# Reading a nanobody interface on thioredoxin

The surface this nanobody covers is a stretch of β-strand and the neighbouring helices of a gammaproteobacterial thioredoxin. It offers exposed backbone, charged side chains and a cluster of aromatic rings.

The target sequence: MNTILDNPQIYSVSLDDFEQKVIEASRQRPVLVDLWADWCSPCIVIAPILSQVIAGFEGRVALAKVEVDEEDNMKLAGRYKVRGFPTVILFQNGEEKARFSGAQPASFINNFIQENAEF

The starting nanobody (VHH): QVQLAETGGGLVQPGGARTLSCAASESISSFEAIGWYRQAPGKPRELVAEISSSGSTTYGDSLKGRFTISRDNAANTVNLQMNNLAPEDTALYYCNALIITGGIMRFYWGQGTQVTVSS

Predicted structure:
């Protein structure tokens, strides 16, 4: 599959580039933000599921991965008042639309995107 | 789909006061929280004030007690009284509602009302 190349719809984001890569980018297509940590077992569980669901949108939705223990990224968790990990936030048109926390199956995540984003 | 309509914006002199009002298309007694955010050009959107379903209020750190949020369940509105306005309060003010169903937090935004404090 040509997805051996980096998938431009999935990328890492830090505090320094969050505005550009999430807020402004969400004006072009919905952006799903995954706030996660490597010590967080449900974060590890949901990560491949998120990637699978995003691939199914064929570039129409982006996935921005924020590892909260890297750089100053915990400040993003504070800004959005995140209380647990993983927390998955949908942005569109520069606005937070919806979020959920905890690991969820692919059908839940697919419906979450379909119900809360505009295509 | 919840719709929010802001009123009360406009031009105001420094030291002046203004009340913003937000009318909701659904009963605000069912919302987990409803309140106000603001955004100046080139800056992130920031919390001004919110009031929870229990009546608890939260205010943004930079307001110095100048703003008061209240709700009127009979009129189905939430109001922001702003006093001693200064040029730094110039921003687009957005009503925001939070609804939680099925483990998903959903955020609804109005179109915003401009408050401009003359210098």
């Amino acid at each position: 599959m040509n997805t051996i190349l980096d998938n431009p719809q999935i990328y890492s984001v830090s505090l320094d580039d969050f505005e550009q890569k999430v807020i402004e980018a969400s004006r072009q297509r919905p952006v799903l933000v995954d706030l996660w940590a490597d010590w967080c077992s449900p974060c590890i569980v949901i990560a491949p599921i998120l990637s699978q669901v995003i691939a199914g949108f064929e570039g129409r939705v982006a996935l921005a991965k924020v590892e909260v223990d890297e750089e100053d990224n915990m400040k993003l968790a504070g800004r959005y008042k995140v209380r647990g990990f993983p927390t998955v936030i949908l942005f569109q048109n520069g606005e937070e639309k919806a979020r959920f926390s905890g690991a969820q199956p692919a059908s839940f995540i697919n419906n979450f995107i379909q119900e809360n984003a505009e295509f | 789909q919840v719709q929010l309509a802001e009123t009360g914006g406009g031009l105001v002199q420094p030291g002046g006061a203004r009340t913003l009002s937000c009318a909701a298309s659904e009963s605000i007694s069912s919302f987990e929280a409803i309140g106000w955010y603001r955004q100046a050009p080139g800056k992130p959107r920031e919390l001004v004030a919110e009031i929870s379903s229990s009546g608890s209020t939260t205010y943004g750190d930079s307001l110095k007690g100048r703003f008061t949020i209240s709700r009127d369940n009979a009129a189905n509105t939430v109001n922001l009284q702003m006093n001693n306005l200064a040029p730094e309060d110039t921003a687009l003010y957005y009503c925001n509602a939070l609804i939680i169903t099925g483990g998903i937090m959903r955020f609804y935004w109005g179109q915003g009302t401009q408050v401009t404090v003359s210098s």

All structures and outcomes here are computed predictions of interface quality, untested by experiment. Residues are numbered sequentially along each chain, not by an antibody scheme. Each trial makes one or two swaps in the running best, initially the starting nanobody, so swapped residues always belong to the binder.

## CDR3 along the target's strand

What happens when neighbouring CDR3 glycines gain side chains, through Gly102→Thr and Gly103→Ile? The design ranks far lower. Gly102 only grazes target Phe108, and Gly103 brushes target Arg99 and Phe100, yet the variant has no reliable predicted pose. The loop may need backbone angles that β-branched residues adopt poorly.

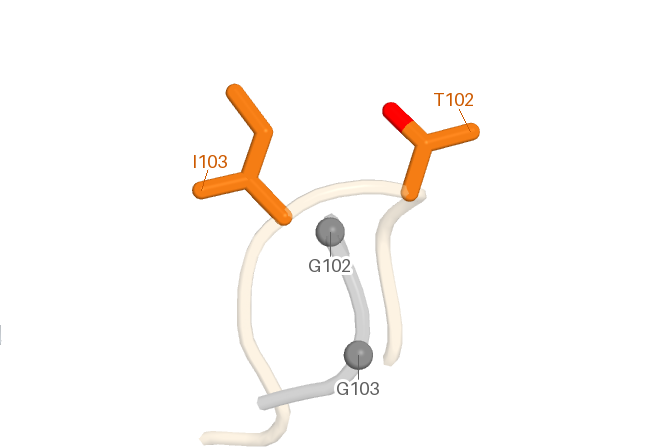
Gly102→Thr and Gly103→Ile are overlaid on the earlier pose, with old side chains gray, new ones orange and target residues blue, though none is near enough to appear here. Each close-up shows one of several predicted models, with close polar atoms joined by dashes; a bond that most other predictions lack is treated as absent in the text.

How does Arg106→Val fare on its own? It ranks far lower. The arginine forms a salt bridge with target Glu115 and a hydrogen bond to Asn116, both on a helix. Valine's short, nonpolar side chain can make neither, which probably explains why the binder is no longer placed with confidence.

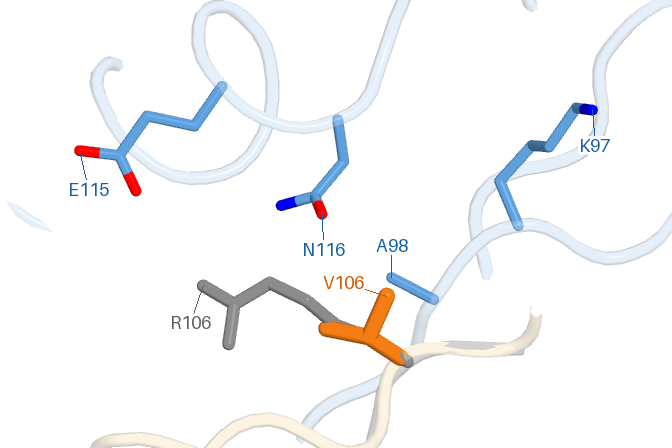
Arg106→Val is laid onto the earlier pose beside target Glu115 and Asn116.

What about Gly102→Pro together with Phe107→Leu? This pair falls far below the running best. Phe107 rests against target Glu96, Lys97 and Arg99 while its backbone hydrogen-bonds to that of Lys97; the variant finds no dependable pose. Either the missing ring or proline's rigidity could be responsible.

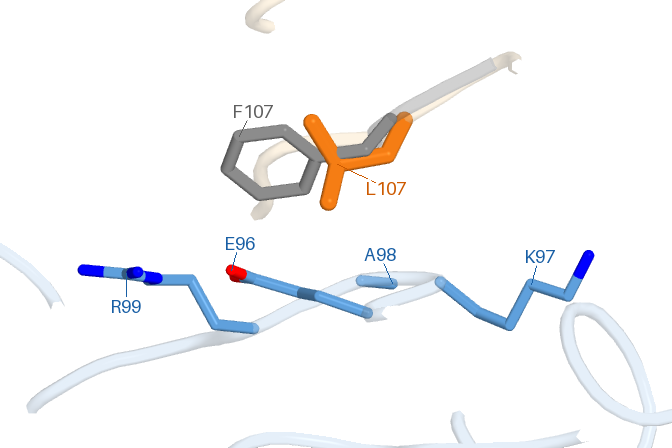
Phe107→Leu is superimposed on the earlier pose near target Glu96, Lys97 and Arg99.

Where do Gly103→Arg and Arg106→Tyr leave the design? Far lower in the ranking, with its placement uncertain. Tyrosine cannot reproduce the salt bridge to target Glu115, and an arginine at the lightly touching position 103 apparently does not stand in for the one removed.

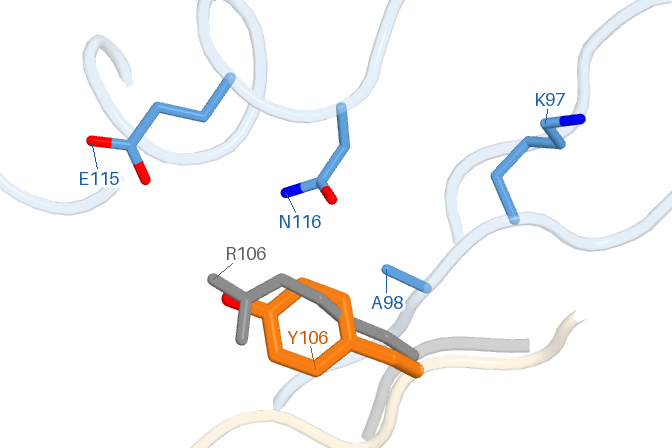
Arg106→Tyr appears with target Lys97, Ala98, Glu115 and Asn116.

What follows from Met105→Thr with Phe107→Met? The variant ranks lower. Thr105 keeps both the backbone hydrogen bond and the packing with target Arg99. Met107 retains the backbone bond to target Lys97 and still lies against Glu96, but loses the packing on Lys97 and Arg99. That suggests a flexible chain covers this strand less well than a ring, though the trial does not separate the swaps.

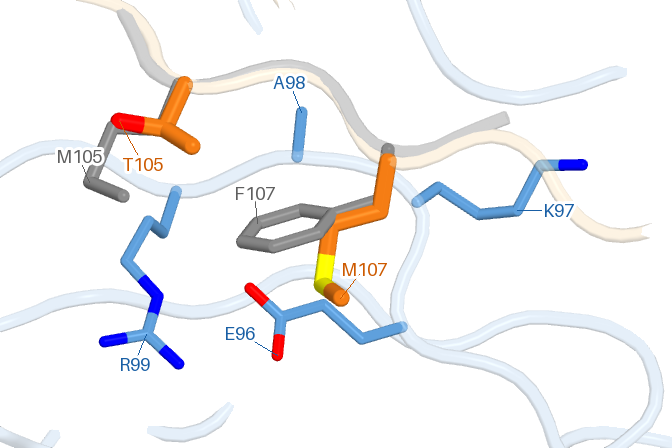
Met105→Thr and Phe107→Met are shown along target Glu96 through Arg99.

## The base of CDR3

Does Leu98→Gln, near the start of the loop, make a difference? It ranks higher and becomes the running best. Neither residue makes lasting contact with the target, and binder Met105 even loses its packing against target Arg99. The contacts do not explain the gain.

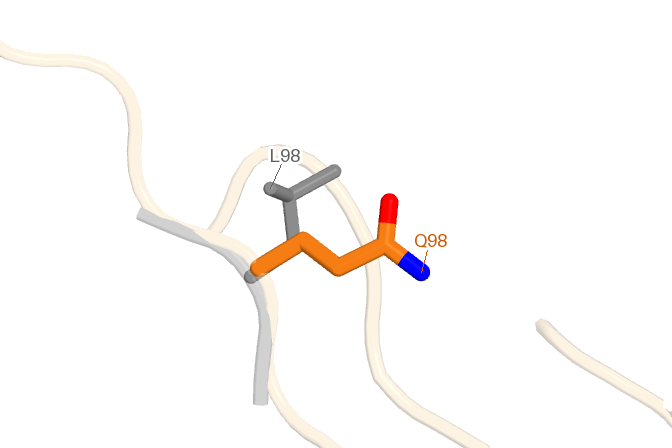
Leu98→Gln is shown with no target residue close enough to draw.

## CDR2 and CDR3 at the charged residues

With Gln98 in place, how do Glu50→Ile and Arg106→Lys do? They rank far lower. In the running best, Glu50 of CDR2 forms a salt bridge with Lys81 on a target loop, while Arg106 holds target Glu115 and Asn116. Isoleucine removes a charge, and lysine has less reach and hydrogen-bonding capacity than arginine. Either may contribute to the lack of a settled pose.

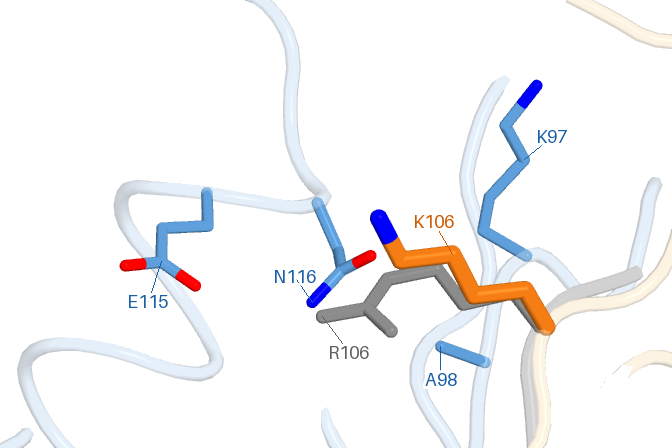
Arg106→Lys is seen near target Glu115 and Asn116.

And Arg106→Met alongside Phe107→Gln? The ranking drops far, and no trustworthy pose emerges. Methionine offers length but no charge for target Glu115, while glutamine lacks the broad ring that lies across the target's strand.

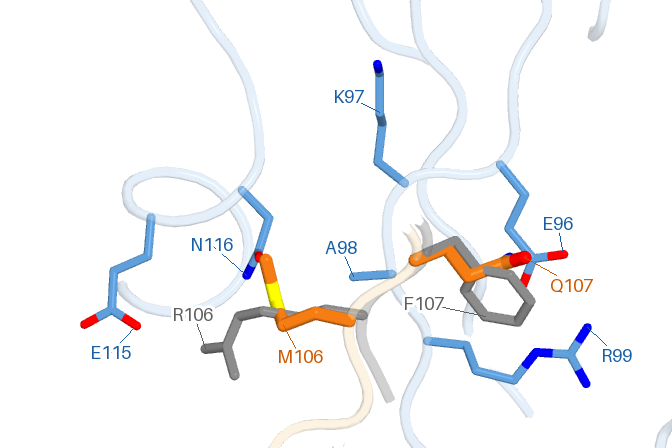
Arg106→Met and Phe107→Gln are overlaid on the earlier pose by target Glu96 through Arg99, Glu115 and Asn116.

What comes of Thr58→Asp in CDR2 with Ile104→Val in CDR3? This design ranks higher, and both swaps carry forward. Thr58 has no stable partner, whereas Asp58 forms a salt bridge with target Lys81. The smaller Val104 sits against target Phe108 and Phe112, as isoleucine does. The added charge pair is a plausible reason, but neither swap is tested alone.

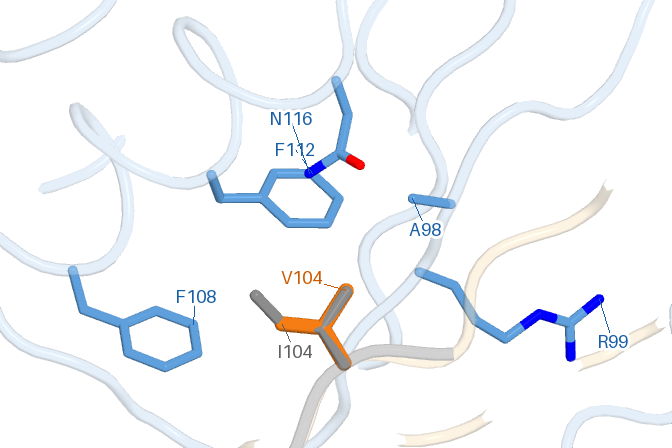
Ile104→Val is drawn with target residues including Phe108 and Phe112.

How does the new running best respond to Arg106→Ile and Phe107→Asp? The result ranks far lower, without a convincing pose. Isoleucine cannot keep arginine's polar links to the target's helix, and aspartate replaces a packing ring with a negative charge that target Glu96 may repel.

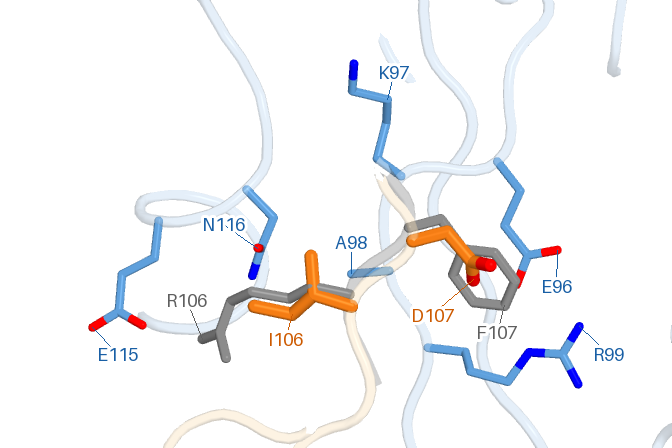
Arg106→Ile and Phe107→Asp are laid onto the earlier pose near target Glu96, Lys97, Arg99 and Glu115.

## CDR3 between strand and helix

What does Gly102→Glu do by itself? It sends the design far down the ranking. The faint contact with target Phe108 disappears, the glutamate finds no steady partner, and the binder shifts on the target. A charged side chain may be awkward beside that ring, or it may alter the loop's shape.

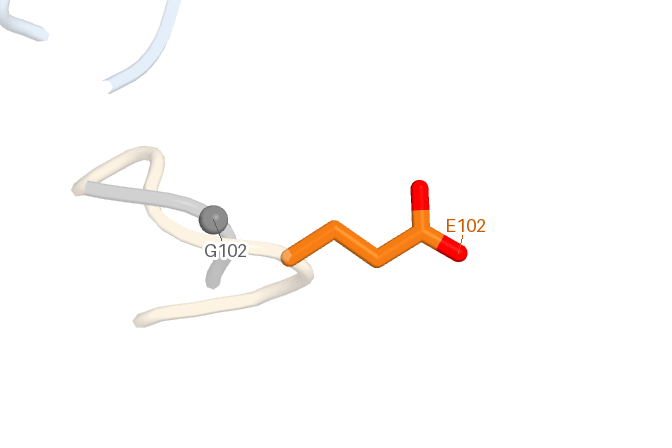
Gly102→Glu is shown with the old binder laid onto the new pose and no target residue in drawing range.

Where do Ile99→Lys and Met105→Thr land? They rank higher, and both join the running best. Position 99 has no persistent target contact before or after. Threonine preserves methionine's backbone hydrogen bond to target Arg99, a bond that needs no particular side chain. These unchanged contacts leave the improvement unexplained.

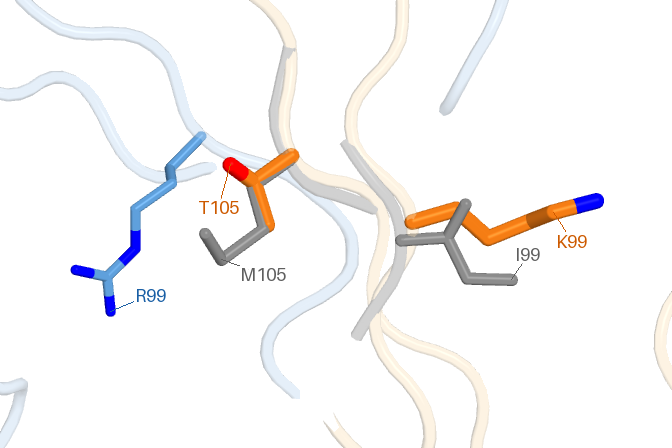
Ile99→Lys and Met105→Thr appear with target Arg99.

What is the effect of Gly102→Phe paired with Arg106→Thr? The pair ranks lower. Despite its size, Phe102 only skims target Phe108, as glycine does. Thr106 lightly touches target Lys97, Ala98 and Asn116, giving up the salt bridge to Glu115 and the hydrogen bond and close packing with Asn116. Those losses are the likelier cost, although the swaps come together.

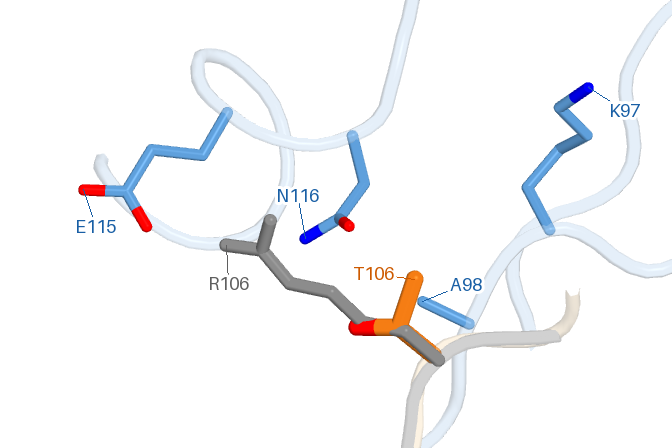
Arg106→Thr is shown among target Lys97, Ala98, Glu115 and Asn116.

How does a different aromatic ring, Phe107→Trp, compare? It ranks far lower. Tryptophan keeps the backbone bond to target Lys97, packs against Glu96 and Lys97, and adds a hydrogen bond to Glu96. However, it no longer rests on target Arg99, and the binder's framework Pro44 loses its packing with target Arg79. The larger ring may disturb how the binder sits.

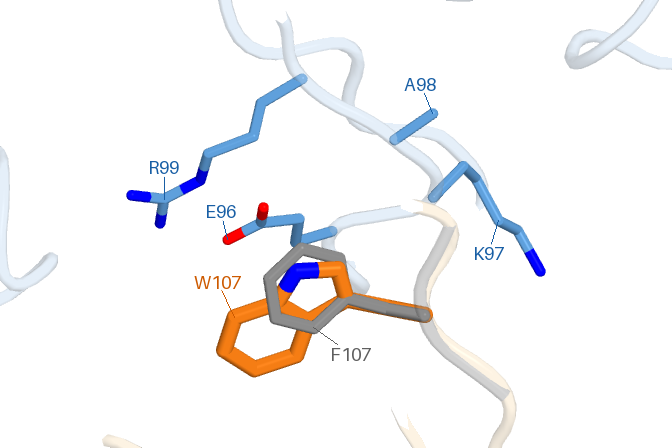
Phe107→Trp lies beside target Glu96, Lys97, Ala98 and Arg99.

What if Val104→Tyr accompanies Arg106→Lys? The ranking is about level, so the running best stays. Tyrosine keeps valine's contacts with target Phe108 and Phe112, spreads onto Ala98, Phe100 and Asn116, and hydrogen-bonds to Asn116. Lysine also bonds to Asn116, but loses arginine's packing there and its salt bridge with target Glu115. Gains at one position may offset losses at the other.

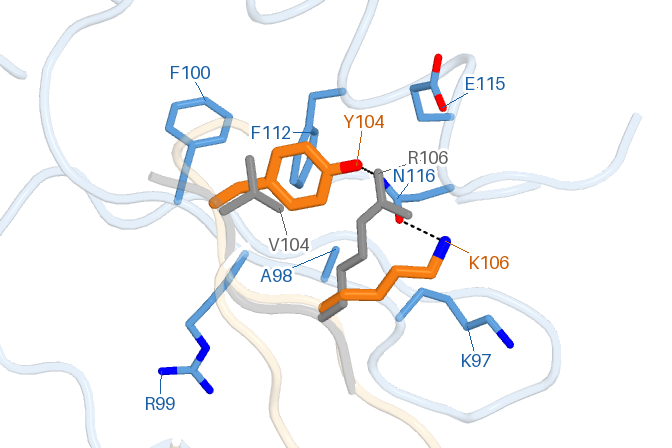
Val104→Tyr and Arg106→Lys are drawn with target Phe100, Phe112, Glu115 and Asn116.

How do Val104→Trp and Arg106→Glu fare at the same positions? They rank far lower, and the binder's placement becomes unreliable. Glutamate would face the like charge of target Glu115, and tryptophan may be too bulky for valine's place against target Phe108 and Phe112.

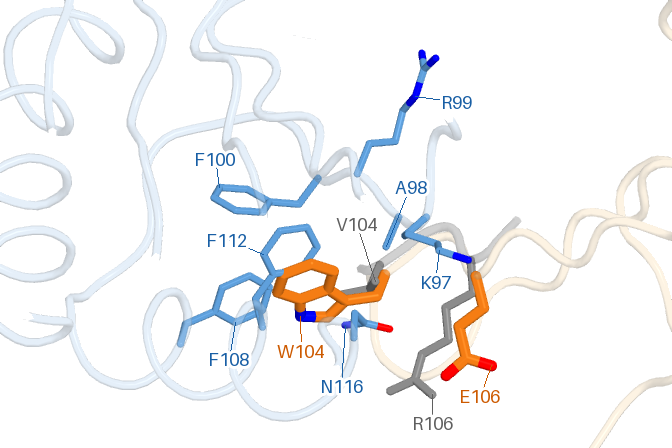
Val104→Trp and Arg106→Glu are overlaid on the earlier pose near target Phe100, Phe108, Phe112 and Asn116.

What results from adding hydroxyl groups through Gly102→Ser and Phe107→Tyr? The design ranks lower. Serine, like glycine, just brushes target Phe108. Tyrosine keeps phenylalanine's contacts along the strand and adds a hydrogen bond to target Arg99, so the contacts give no clear reason for the decline.

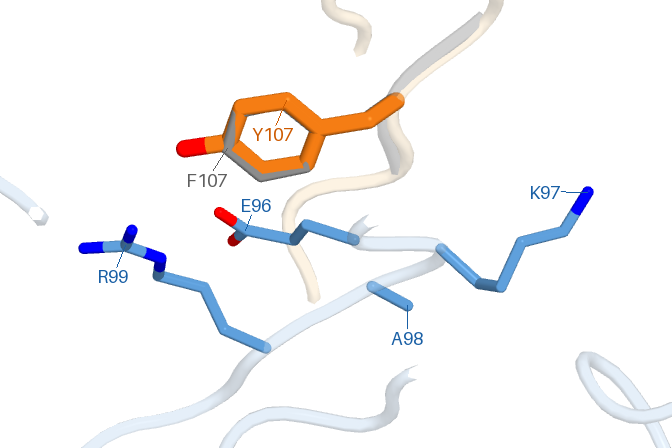
Phe107→Tyr is shown against target Glu96, Lys97 and Arg99.

## The whole interface

The best design overall carries Thr58→Asp, Leu98→Gln, Ile99→Lys, Ile104→Val and Met105→Thr. It ranks far higher than the start, and its interface is predicted with confidence.

Its sequence: QVQLAETGGGLVQPGGARTLSCAASESISSFEAIGWYRQAPGKPRELVAEISSSGSTDYGDSLKGRFTISRDNAANTVNLQMNNLAPEDTALYYCNAQKITGGVTRFYWGQGTQVTVSS

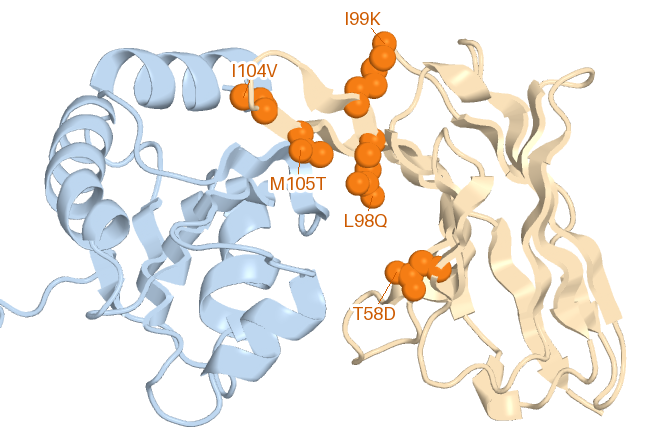
The final complex shows the target in pale blue and the binder in pale orange, with side chains that differ from the start as orange spheres.

The predictions favor a CDR3 whose backbone, at positions 105 and 107, pairs with target Arg99 and Lys97. Methionine or threonine serves at 105, while phenylalanine is preferred at 107. Position 104 suits a hydrophobic side chain such as valine against target Phe108 and Phe112, and 106 suits arginine, which reaches target Glu115 and Asn116.

Around that core, the favored design sets acidic residues at 50 and 58 against target Lys81. Its framework contributes too, with Pro44 on target Arg79, Arg45 paired with target Glu95, and Trp109 against target Glu95 and the backbone of Glu96. It also has polar residues at 98 and 99, without steady target contacts.

The predictions argue against replacing the binder's Gly102, Phe107 or Arg106, where the best result is a tie for Lys106 alongside Tyr104. Gly103 and Glu50 also look worth keeping, although they are only changed in paired swaps.